# Tuning a helical minibinder against an NTF2-related export protein

Target, an NTF2-related export protein from Flustrina (possibly a single domain of it): MTALLLSEKENFKFSEASEAATQFSKIFYERYDGRRQDLEKLYMLDATLIWNGNSVSGAANICKYLAELPPSGNTKVECIDCQPLPDDLTEGRTSMVVNVMGVIRYATRKPQSVPFTETFIMTTQSSNAGSIVWKIAKDCFRLIE

Starting binder, 63 residues: GYWERVRAARVEPLRELLSELMSEEEFDALGLAEAPDQEEFRQAMRGIHDAVVAHRERMRAAQ

Structure prediction before any mutation:
């Protein structure tokens, strides 16, 4: 009984995380490819980024850093793996780790298409409208060359 | 091969970002670096939750 209930609850929670990770990734890469100035709101104020080995702290700094990278387009996400994290912060917050694998295209590179992986630690916040939004707490991006 | 390169590229960011939530030994015990394919990698990631719980309990007990 208990083992079955935990299994069902774990699977349900995992499914919810997977849907959230998928939806967030769509928004993230659409903005990355076409509206990088709109990425700032996807990051927590004190978020950190490691971009191909370069460390950046703070949502404003992260957005500026990403905006200065070469233009990209047609990013294709091939795989998303995620896992909910436990949290004392579940006082209305949830957290998850998300690992994305895909291909990103930079017109100024040869080859233009490069495999990448990106890992997010994400958490929820309440919006001013009372809804729940996901934001990035930590981000690590790697080109696979 | 290709999977080994992809796995290595995925494992390092996970190790880096989870480093404050578990020890290196606890991370290694997840088996991510030894996963032979994508499905086993996905299954190994399911262990992250319990590893984080165990780590936090261990840290509290040490205080």
């Amino acid at each position: 009984m208990t083992a079955l209930l935990l299994s069902e609850k774990e699977n349900f929670k995992f499914s919810e995380a997977s849907e959230a990770a998928t939806q967030f990734s769509k928004i993230f890469y659409e903005r990355y490819d076409g509206r990088r100035q709109d990425l700032e709101k996807l990051y927590m104020l004190d978020a950190t980024l490691i971009w191909n080995g370069n460390s950046v702290s703070g949502a404003a700094n992260i957005c500026k850093y990403l905006a200065e990278l070469p233009p990209s387009g047609n990013t294709k996400v091939e795989c998303i793996d995620c896992q909910p994290l436990p949290d004392d912060l579940t006082e209305g917050r949830t957290s998850m780790v998300v690992n994305v694998m895909g291909v990103i295209r930079y017109a100024t590179r040869k080859p233009q298409s490069v495999p990448f992986t990106e890992t997010f630690i994400m958490t929820t916040q309440s919006s001013n409208a009372g809804s729940i939004v996901w934001k990035i707490a930590k981000d690590c991006f790697r080109l696979i060359e | 091969g290709y999977w080994e390169r992809v796995r290595a590229a995925r494992v390092e960011p996970l190790r880096e970002l989870l480093s404050e939530l578990m020890s290196e030994e606890e991370f290694d015990a997840l088996g991510l670096a030894e996963a032979p394919d994508q499905e086993e990698f996905r299954q190994a990631m399911r262990g992250i939750h319990d590893a984080v719980v165990a780590h936090r309990e261990r840290m509290r007990a040490a205080q």

The site was mostly a face of the target's strands, with loops at its edges. Helix 1 of the binder lay across target Met101, Thr119, Ile121, Cys140 and Ile144, while helix 3 ran past target Asp81 and Gln83 toward the loop carrying Leu85 and Pro86. All structures and binding effects here were computed from models, and none was measured.

## Trial 1: Glu12Ala

Glu12Ala seemed to leave predicted affinity intact. The binder's glutamate, in helix 1, only grazed target Arg142, and the alanine did the same. Although the opposite charges might have suggested a salt bridge, the model showed none to lose. The starting design remained the running best.

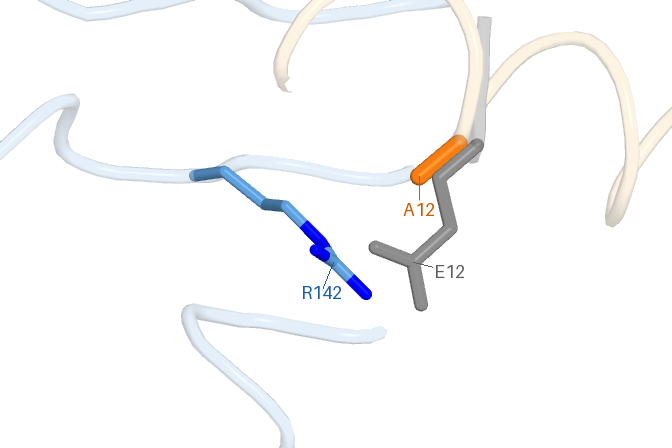
Glu12Ala beside target Arg142, with the old side chain in gray, the new one in orange and target residues in blue. Each close-up shows one of several predicted models, with close polar atoms joined by dashes; the description keeps to bonds found in a majority of the models.

## Trial 2: Tyr2Phe and His49Leu

With Tyr2Phe and His49Leu together, predicted affinity for the target worsened. In helix 1, Tyr2 had brushed target Pro115, whereas the phenylalanine found no consistent partner. In helix 3, His49 had rested against target Gln83, Leu85 and Pro86. Leucine kept the last two but exchanged Gln83 for target Glu10, and binder Arg46 settled against target Phe14.

A nonpolar side chain beside a carboxylate may have been a poor trade, but the cost could not be assigned to either substitution. Both were dropped.

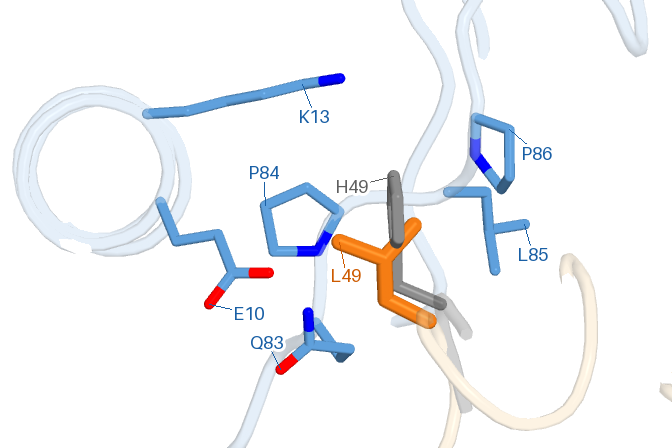
His49Leu with target Glu10, Lys13 and Gln83 through Pro86.

## Trial 3: His49Phe

The His49Phe variant's predicted affinity stayed about level with the running best. Phenylalanine preserved the histidine's packing against target Gln83, Leu85 and Pro86 and added Pro84, while binder Arg46 lost a hydrogen bond to target Asn11. The position apparently needed a surface to lay against the loop more than it needed histidine's polar nitrogens. His49 was retained.

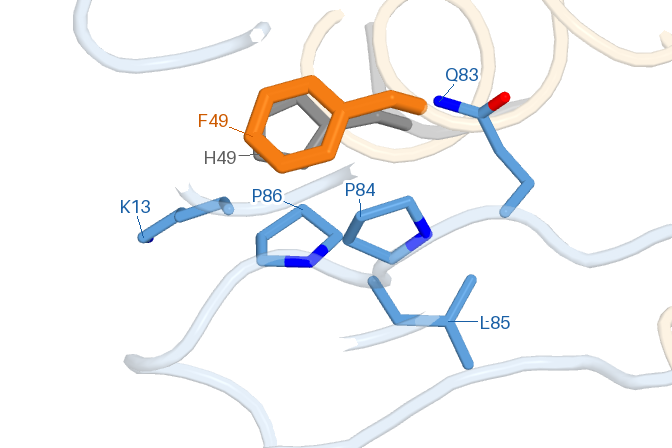
His49Phe with target Lys13 and Gln83 through Pro86.

## Trial 4: Pro13Ser

Under Pro13Ser, the interface was predicted to become stronger. The proline, within helix 1, had packed against target Cys140. Serine kept that contact and added a hydrogen bond to target Arg142. Nearby, binder Tyr2 came against target Pro115, and binder Arg5 reached target Ile144 and the backbone of Glu145. In exchange, binder Ala9 and Ile48 lost their packing on target Ile144 and Val97, respectively, and binder Arg10 lost its hydrogen bond to target Asn99.

Proline lacks the amide hydrogen that a regular helix needs, so removing it may have let helix 1 reseat, besides supplying a hydroxyl in a polar neighborhood. This variant became the running best.

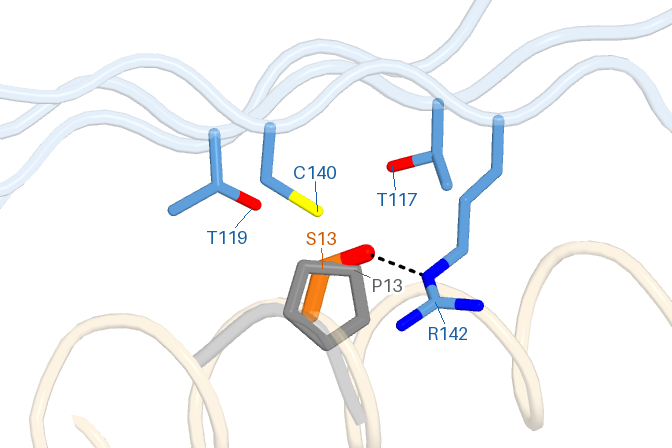
Pro13Ser with target Thr117, Thr119, Cys140 and Arg142.

## Trial 5: Arg5Tyr and Leu17Ala

When Arg5Tyr and Leu17Ala were combined, modelled binding to the target was better. Both lay in helix 1. Tyrosine kept the arginine's packing on target Ile144 and its hydrogen bond to the Glu145 backbone, and also packed against Glu145. Leu17 had spread across target Thr119 through Ile121 and Lys138 through Cys140, whereas alanine touched only Thr119, Ile121 and Cys140.

Binder Ala9 regained target Ile144, binder Arg10 traded packing on target Asn99 for a hydrogen bond to it, and binder Glu12 met target Arg142. Binder Tyr2 and Val6 left target Pro115. In this model, the binder's Ser13 hydrogen-bonded to the target backbone at Thr119 and Cys140.

The smaller residue at 17 may have let the helix sit closer to the strands, or the tyrosine ring may have seated its end better; the trial did not separate the two. Both were carried into the new running best.

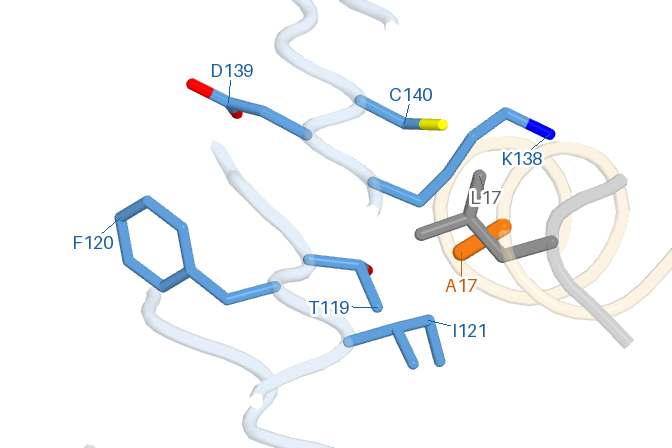
Leu17Ala with target Thr119 through Ile121 and Lys138 through Cys140.

## Trial 6: Tyr5Lys and Arg10Asn

The pair Tyr5Lys and Arg10Asn compromised predicted affinity. Lysine barely reached target Ile144 and Glu145, giving up the tyrosine's packing and hydrogen bond. Arg10 had formed a salt bridge with target Asp81, hydrogen-bonded to Asn99 and leaned on Thr117; the shorter, neutral asparagine only skimmed target Asn99, Met101 and Thr117. Binder Ser13 also lost its hydrogen bonds to the target backbone, though it packed on Cys140.

New contacts from binder Ser19 to target Lys138 and binder Leu21 to target Leu89 evidently did not compensate. Either substitution could have loosened helix 1, and neither was kept.

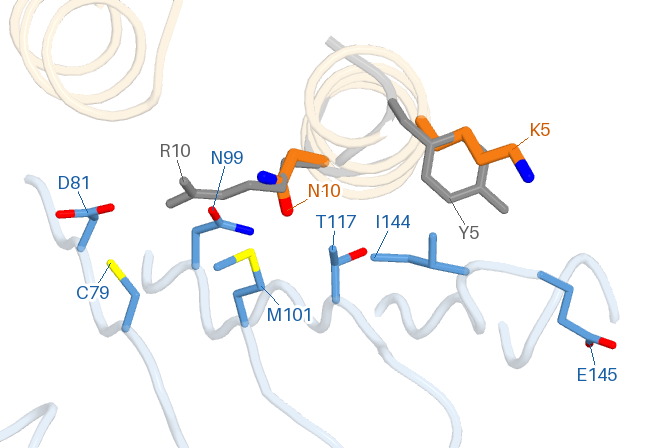
Arg10Asn and Tyr5Lys with target Cys79, Asp81, Asn99, Met101, Thr117, Ile144 and Glu145.

## Trial 7: Arg46Leu

Arg46Leu appeared to leave computed affinity about unchanged. Arginine and leucine alike made only glancing contact with target Gln83 from helix 3, so the charge was probably contributing little. Binder Ser19 bonded to target Lys138, and binder Leu21 and Val52 touched target Leu89, without evident benefit. The running best kept Arg46.

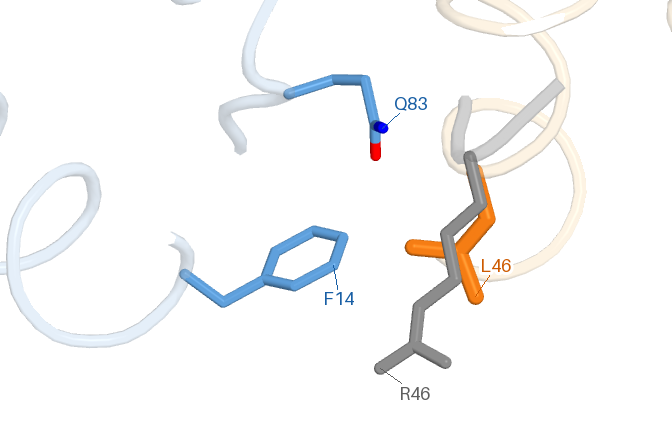
Arg46Leu with target Phe14 and Gln83.

## Trial 8: Tyr5Leu and His49Ile

With Tyr5Leu and His49Ile, predicted affinity was maintained. Leucine still packed on target Ile144 but lost the tyrosine's contacts with Glu145, including the hydrogen bond. Isoleucine covered target Leu85 and Pro86, as histidine had. Among other shifts, binder Arg56 formed a salt bridge with target Asp88.

Unless opposing effects cancelled, nonpolar packing sufficed at both positions. The tolerance of isoleucine also argued against blaming trial 2 simply on an aliphatic residue at 49. The running best was unchanged.

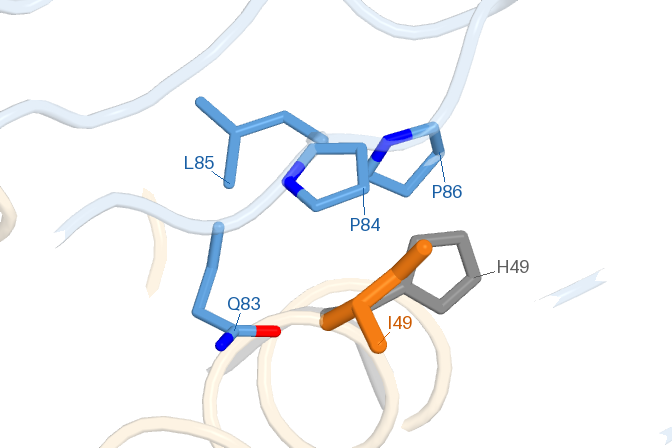
His49Ile with target Gln83 through Pro86.

## Trial 9: Arg10Tyr

The Arg10Tyr variant's predicted affinity sank below the running best. Tyrosine packed against target Met101, Thr117 and Ile144, but the salt bridge to Asp81 and the hydrogen bond to Asn99 were gone. Binder Val6 also lost its contact with target Met101.

This time position 10 was changed alone. Both asparagine and tyrosine had forfeited the same polar interactions, suggesting that arginine's reach and positive charge mattered here and that aromatic packing could not replace them. Arg10 stayed.

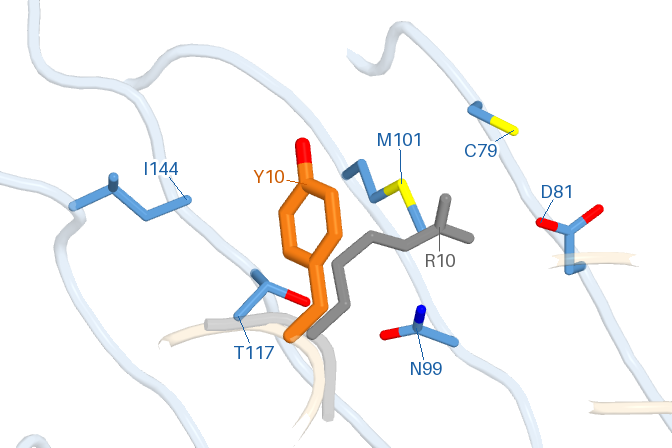
Arg10Tyr with target Cys79, Asp81, Asn99, Met101, Thr117 and Ile144.

## Trial 10: Ala9Ile

Under Ala9Ile, the modelled interface became neither stronger nor weaker. The larger side chain in helix 1 kept alanine's contact with target Ile144 and extended to Arg142. Binder Glu12 lost its own packing on that arginine, while binder Arg10 picked up target Met101. The added bulk seemed mainly to redistribute contacts, and it was not adopted.

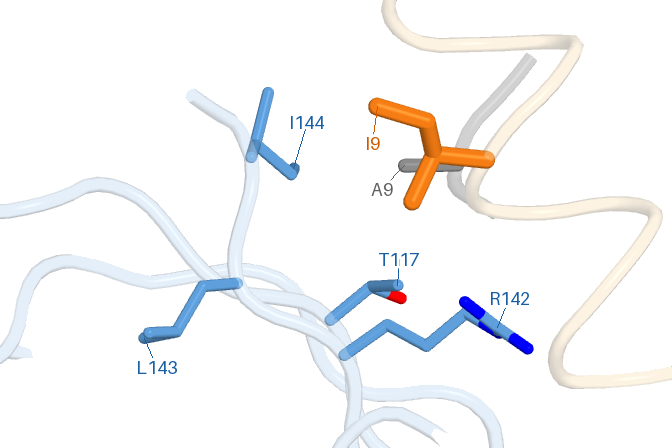
Ala9Ile with target Thr117, Arg142, Leu143 and Ile144.

## Trial 11: Val53Ala

With Val53Ala, binding was expected to be comparable. The valine in helix 3 had packed on target Pro86, which alanine scarcely reached. Binder His49 and Val52 also covered that proline, which may explain why the loss was tolerated. Val53 remained in the running best.

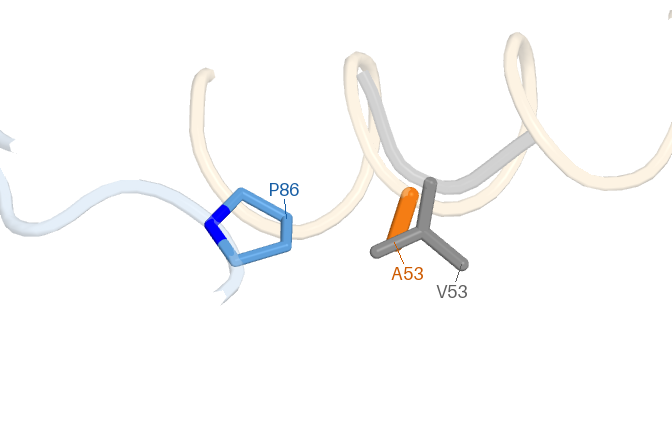
Val53Ala beside target Pro86.

## Trial 12: Leu18Ala

Leu18Ala spared predicted affinity for the target. The leucine in helix 1 had only grazed target Ile121, and alanine made no steady contact. Binder Ala17 slipped off target Cys140, while binder Ser19 bonded to target Lys138. Position 18 seemed peripheral to the interface, and the substitution was not carried forward.

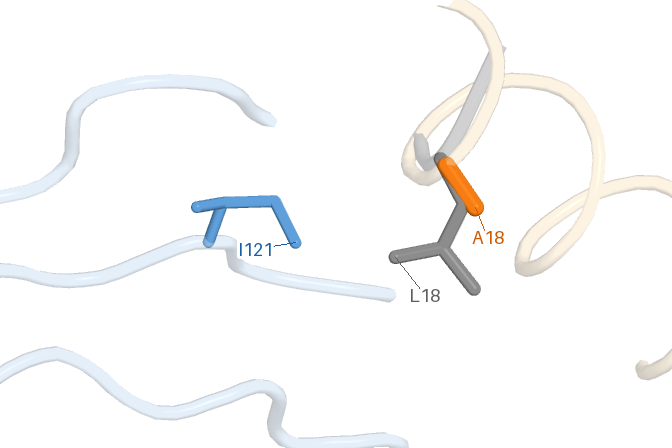
Leu18Ala beside target Ile121.

## Trial 13: Arg46Tyr

Arg46Tyr seemed to have little effect on predicted affinity. Where arginine had brushed target Gln83, tyrosine made a backbone hydrogen bond with it and packed against target Phe14. Binder Leu21 and Gln38 also gained packing on target Leu89 and Cys79, respectively. These contacts looked favorable and did not explain the unchanged outcome. The running best stood.

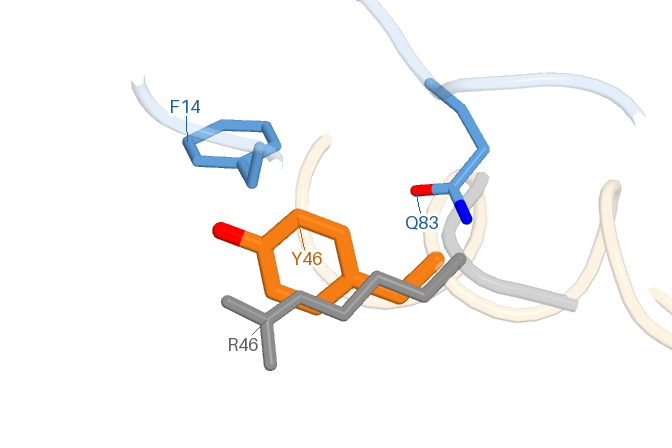
Arg46Tyr with target Phe14 and Gln83.

## Trial 14: Leu14Met

After Leu14Met, computed affinity held steady. Both side chains packed from helix 1 against target Asn99 and Thr119. Methionine is close to leucine in volume and also nonpolar, so it presumably filled the same space about as well. Leu14 was retained.

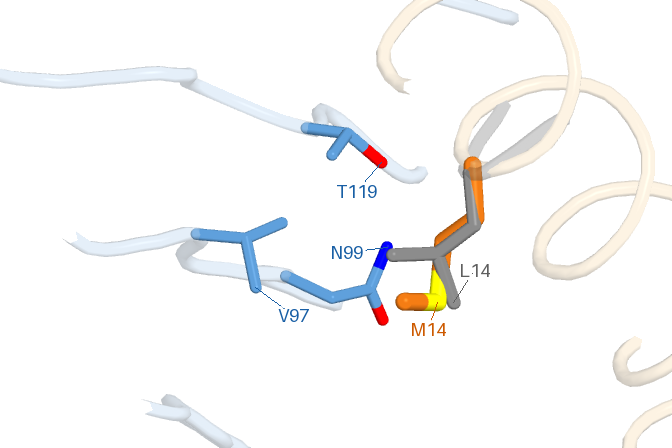
Leu14Met with target Val97, Asn99 and Thr119.

## Trial 15: Arg42Lys

The Arg42Lys variant's predicted affinity remained close to the running best. From helix 3, arginine had formed a salt bridge with target Asp81; lysine merely packed against it, while binder Gln38 gained contact with target Cys79. This bridge seemed more dispensable than the one from Arg10, although lysine preserved the positive charge and so did not test whether that was needed. Arg42 stayed.

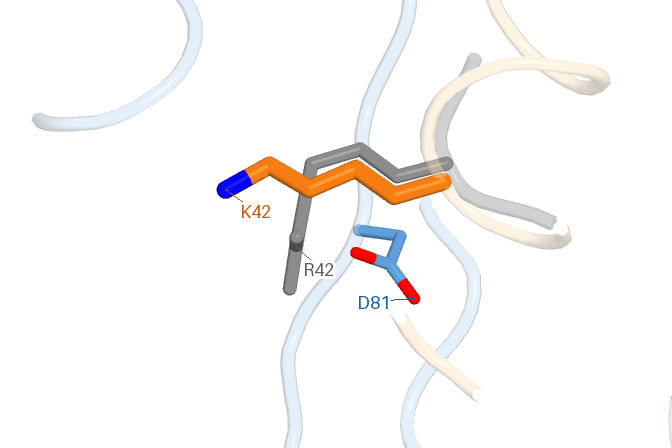
Arg42Lys beside target Asp81.

## Trial 16: Arg46His

Under Arg46His, the interface was predicted to be about as strong as before. Histidine replaced arginine's slight contact with target Gln83 with a hydrogen bond and packed on target Phe14. As with tyrosine, the ring found partners without a clear gain, perhaps because solvent-exposed contacts at the rim are worth little. It was not adopted.

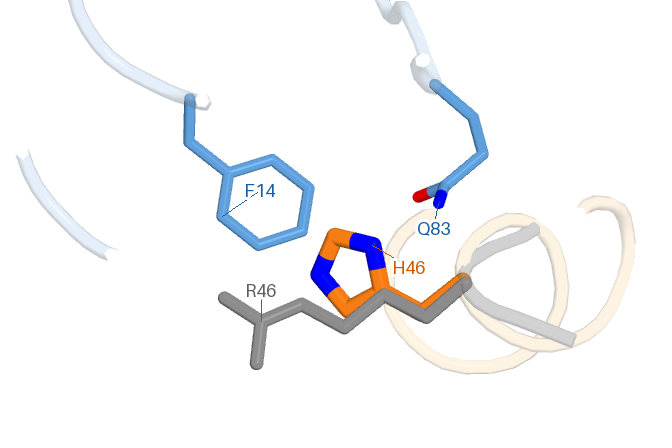
Arg46His with target Phe14 and Gln83.

## Trial 17: Arg46Lys

With Arg46Lys, modelled binding was again comparable. Lysine, like arginine, hardly engaged target Gln83. Farther along helix 3, binder Arg56 gained a salt bridge and a backbone hydrogen bond with target Asp88, to no clear advantage. The running best was left as it was.

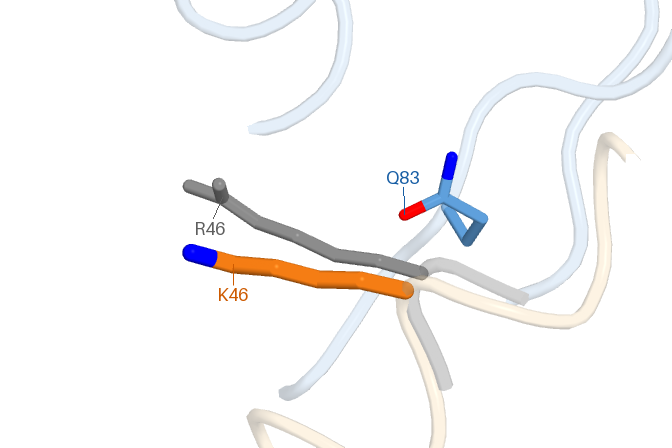
Arg46Lys beside target Gln83.

## The overall best design

The best design came from trial 5 and carried Arg5Tyr, Pro13Ser and Leu17Ala, all in helix 1. It was predicted to bind far better than the starting design, and its interface was modelled with confidence.

Final binder: GYWEYVRAARVESLREALSELMSEEEFDALGLAEAPDQEEFRQAMRGIHDAVVAHRERMRAAQ

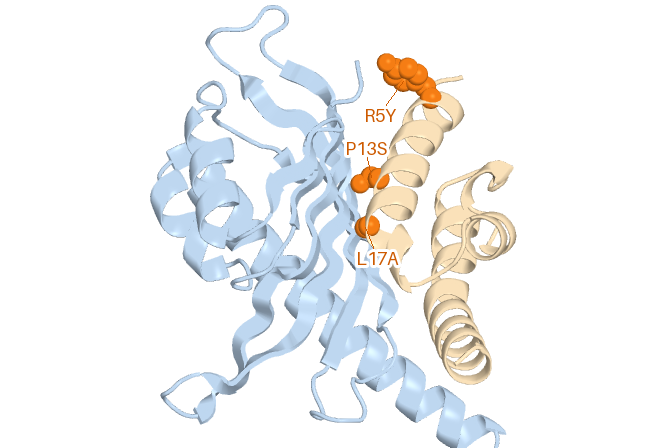
The whole final complex, with the target in pale blue, the binder in pale orange and the side chains that differ from the start as orange spheres.

## What this target wants from a binder

The predictions favored a helix 1 seated closely on the target's strands. Arginine at binder position 10 was the clearest requirement, pairing with target Asp81 and hydrogen-bonding to Asn99. At 13, serine was preferred to proline, and its final partners were target Thr119 and Cys140. Alanine at 17 and tyrosine at 5 were favored as a pair. Position 5 appeared to need packing on target Ile144, which leucine could also supply, and position 14 accepted leucine or methionine against target Asn99 and Thr119.

On helix 3, the models placed binder Gln38, Arg42 and Met45 around target Asp81, though Gln38 and Met45 were never varied. Position 49 covered target Leu85 and Pro86 with histidine, phenylalanine or, in a paired trial, isoleucine. Binder positions 9, 12, 18, 46 and 53 tolerated the changes tried but offered no predicted gain.

The predictions argued against proline at 13, against giving up Arg10, and against the pairs Tyr2Phe with His49Leu and Tyr5Lys with Arg10Asn. They favored good seating and well-placed polar groups in helix 1 over extra contacts at the rim.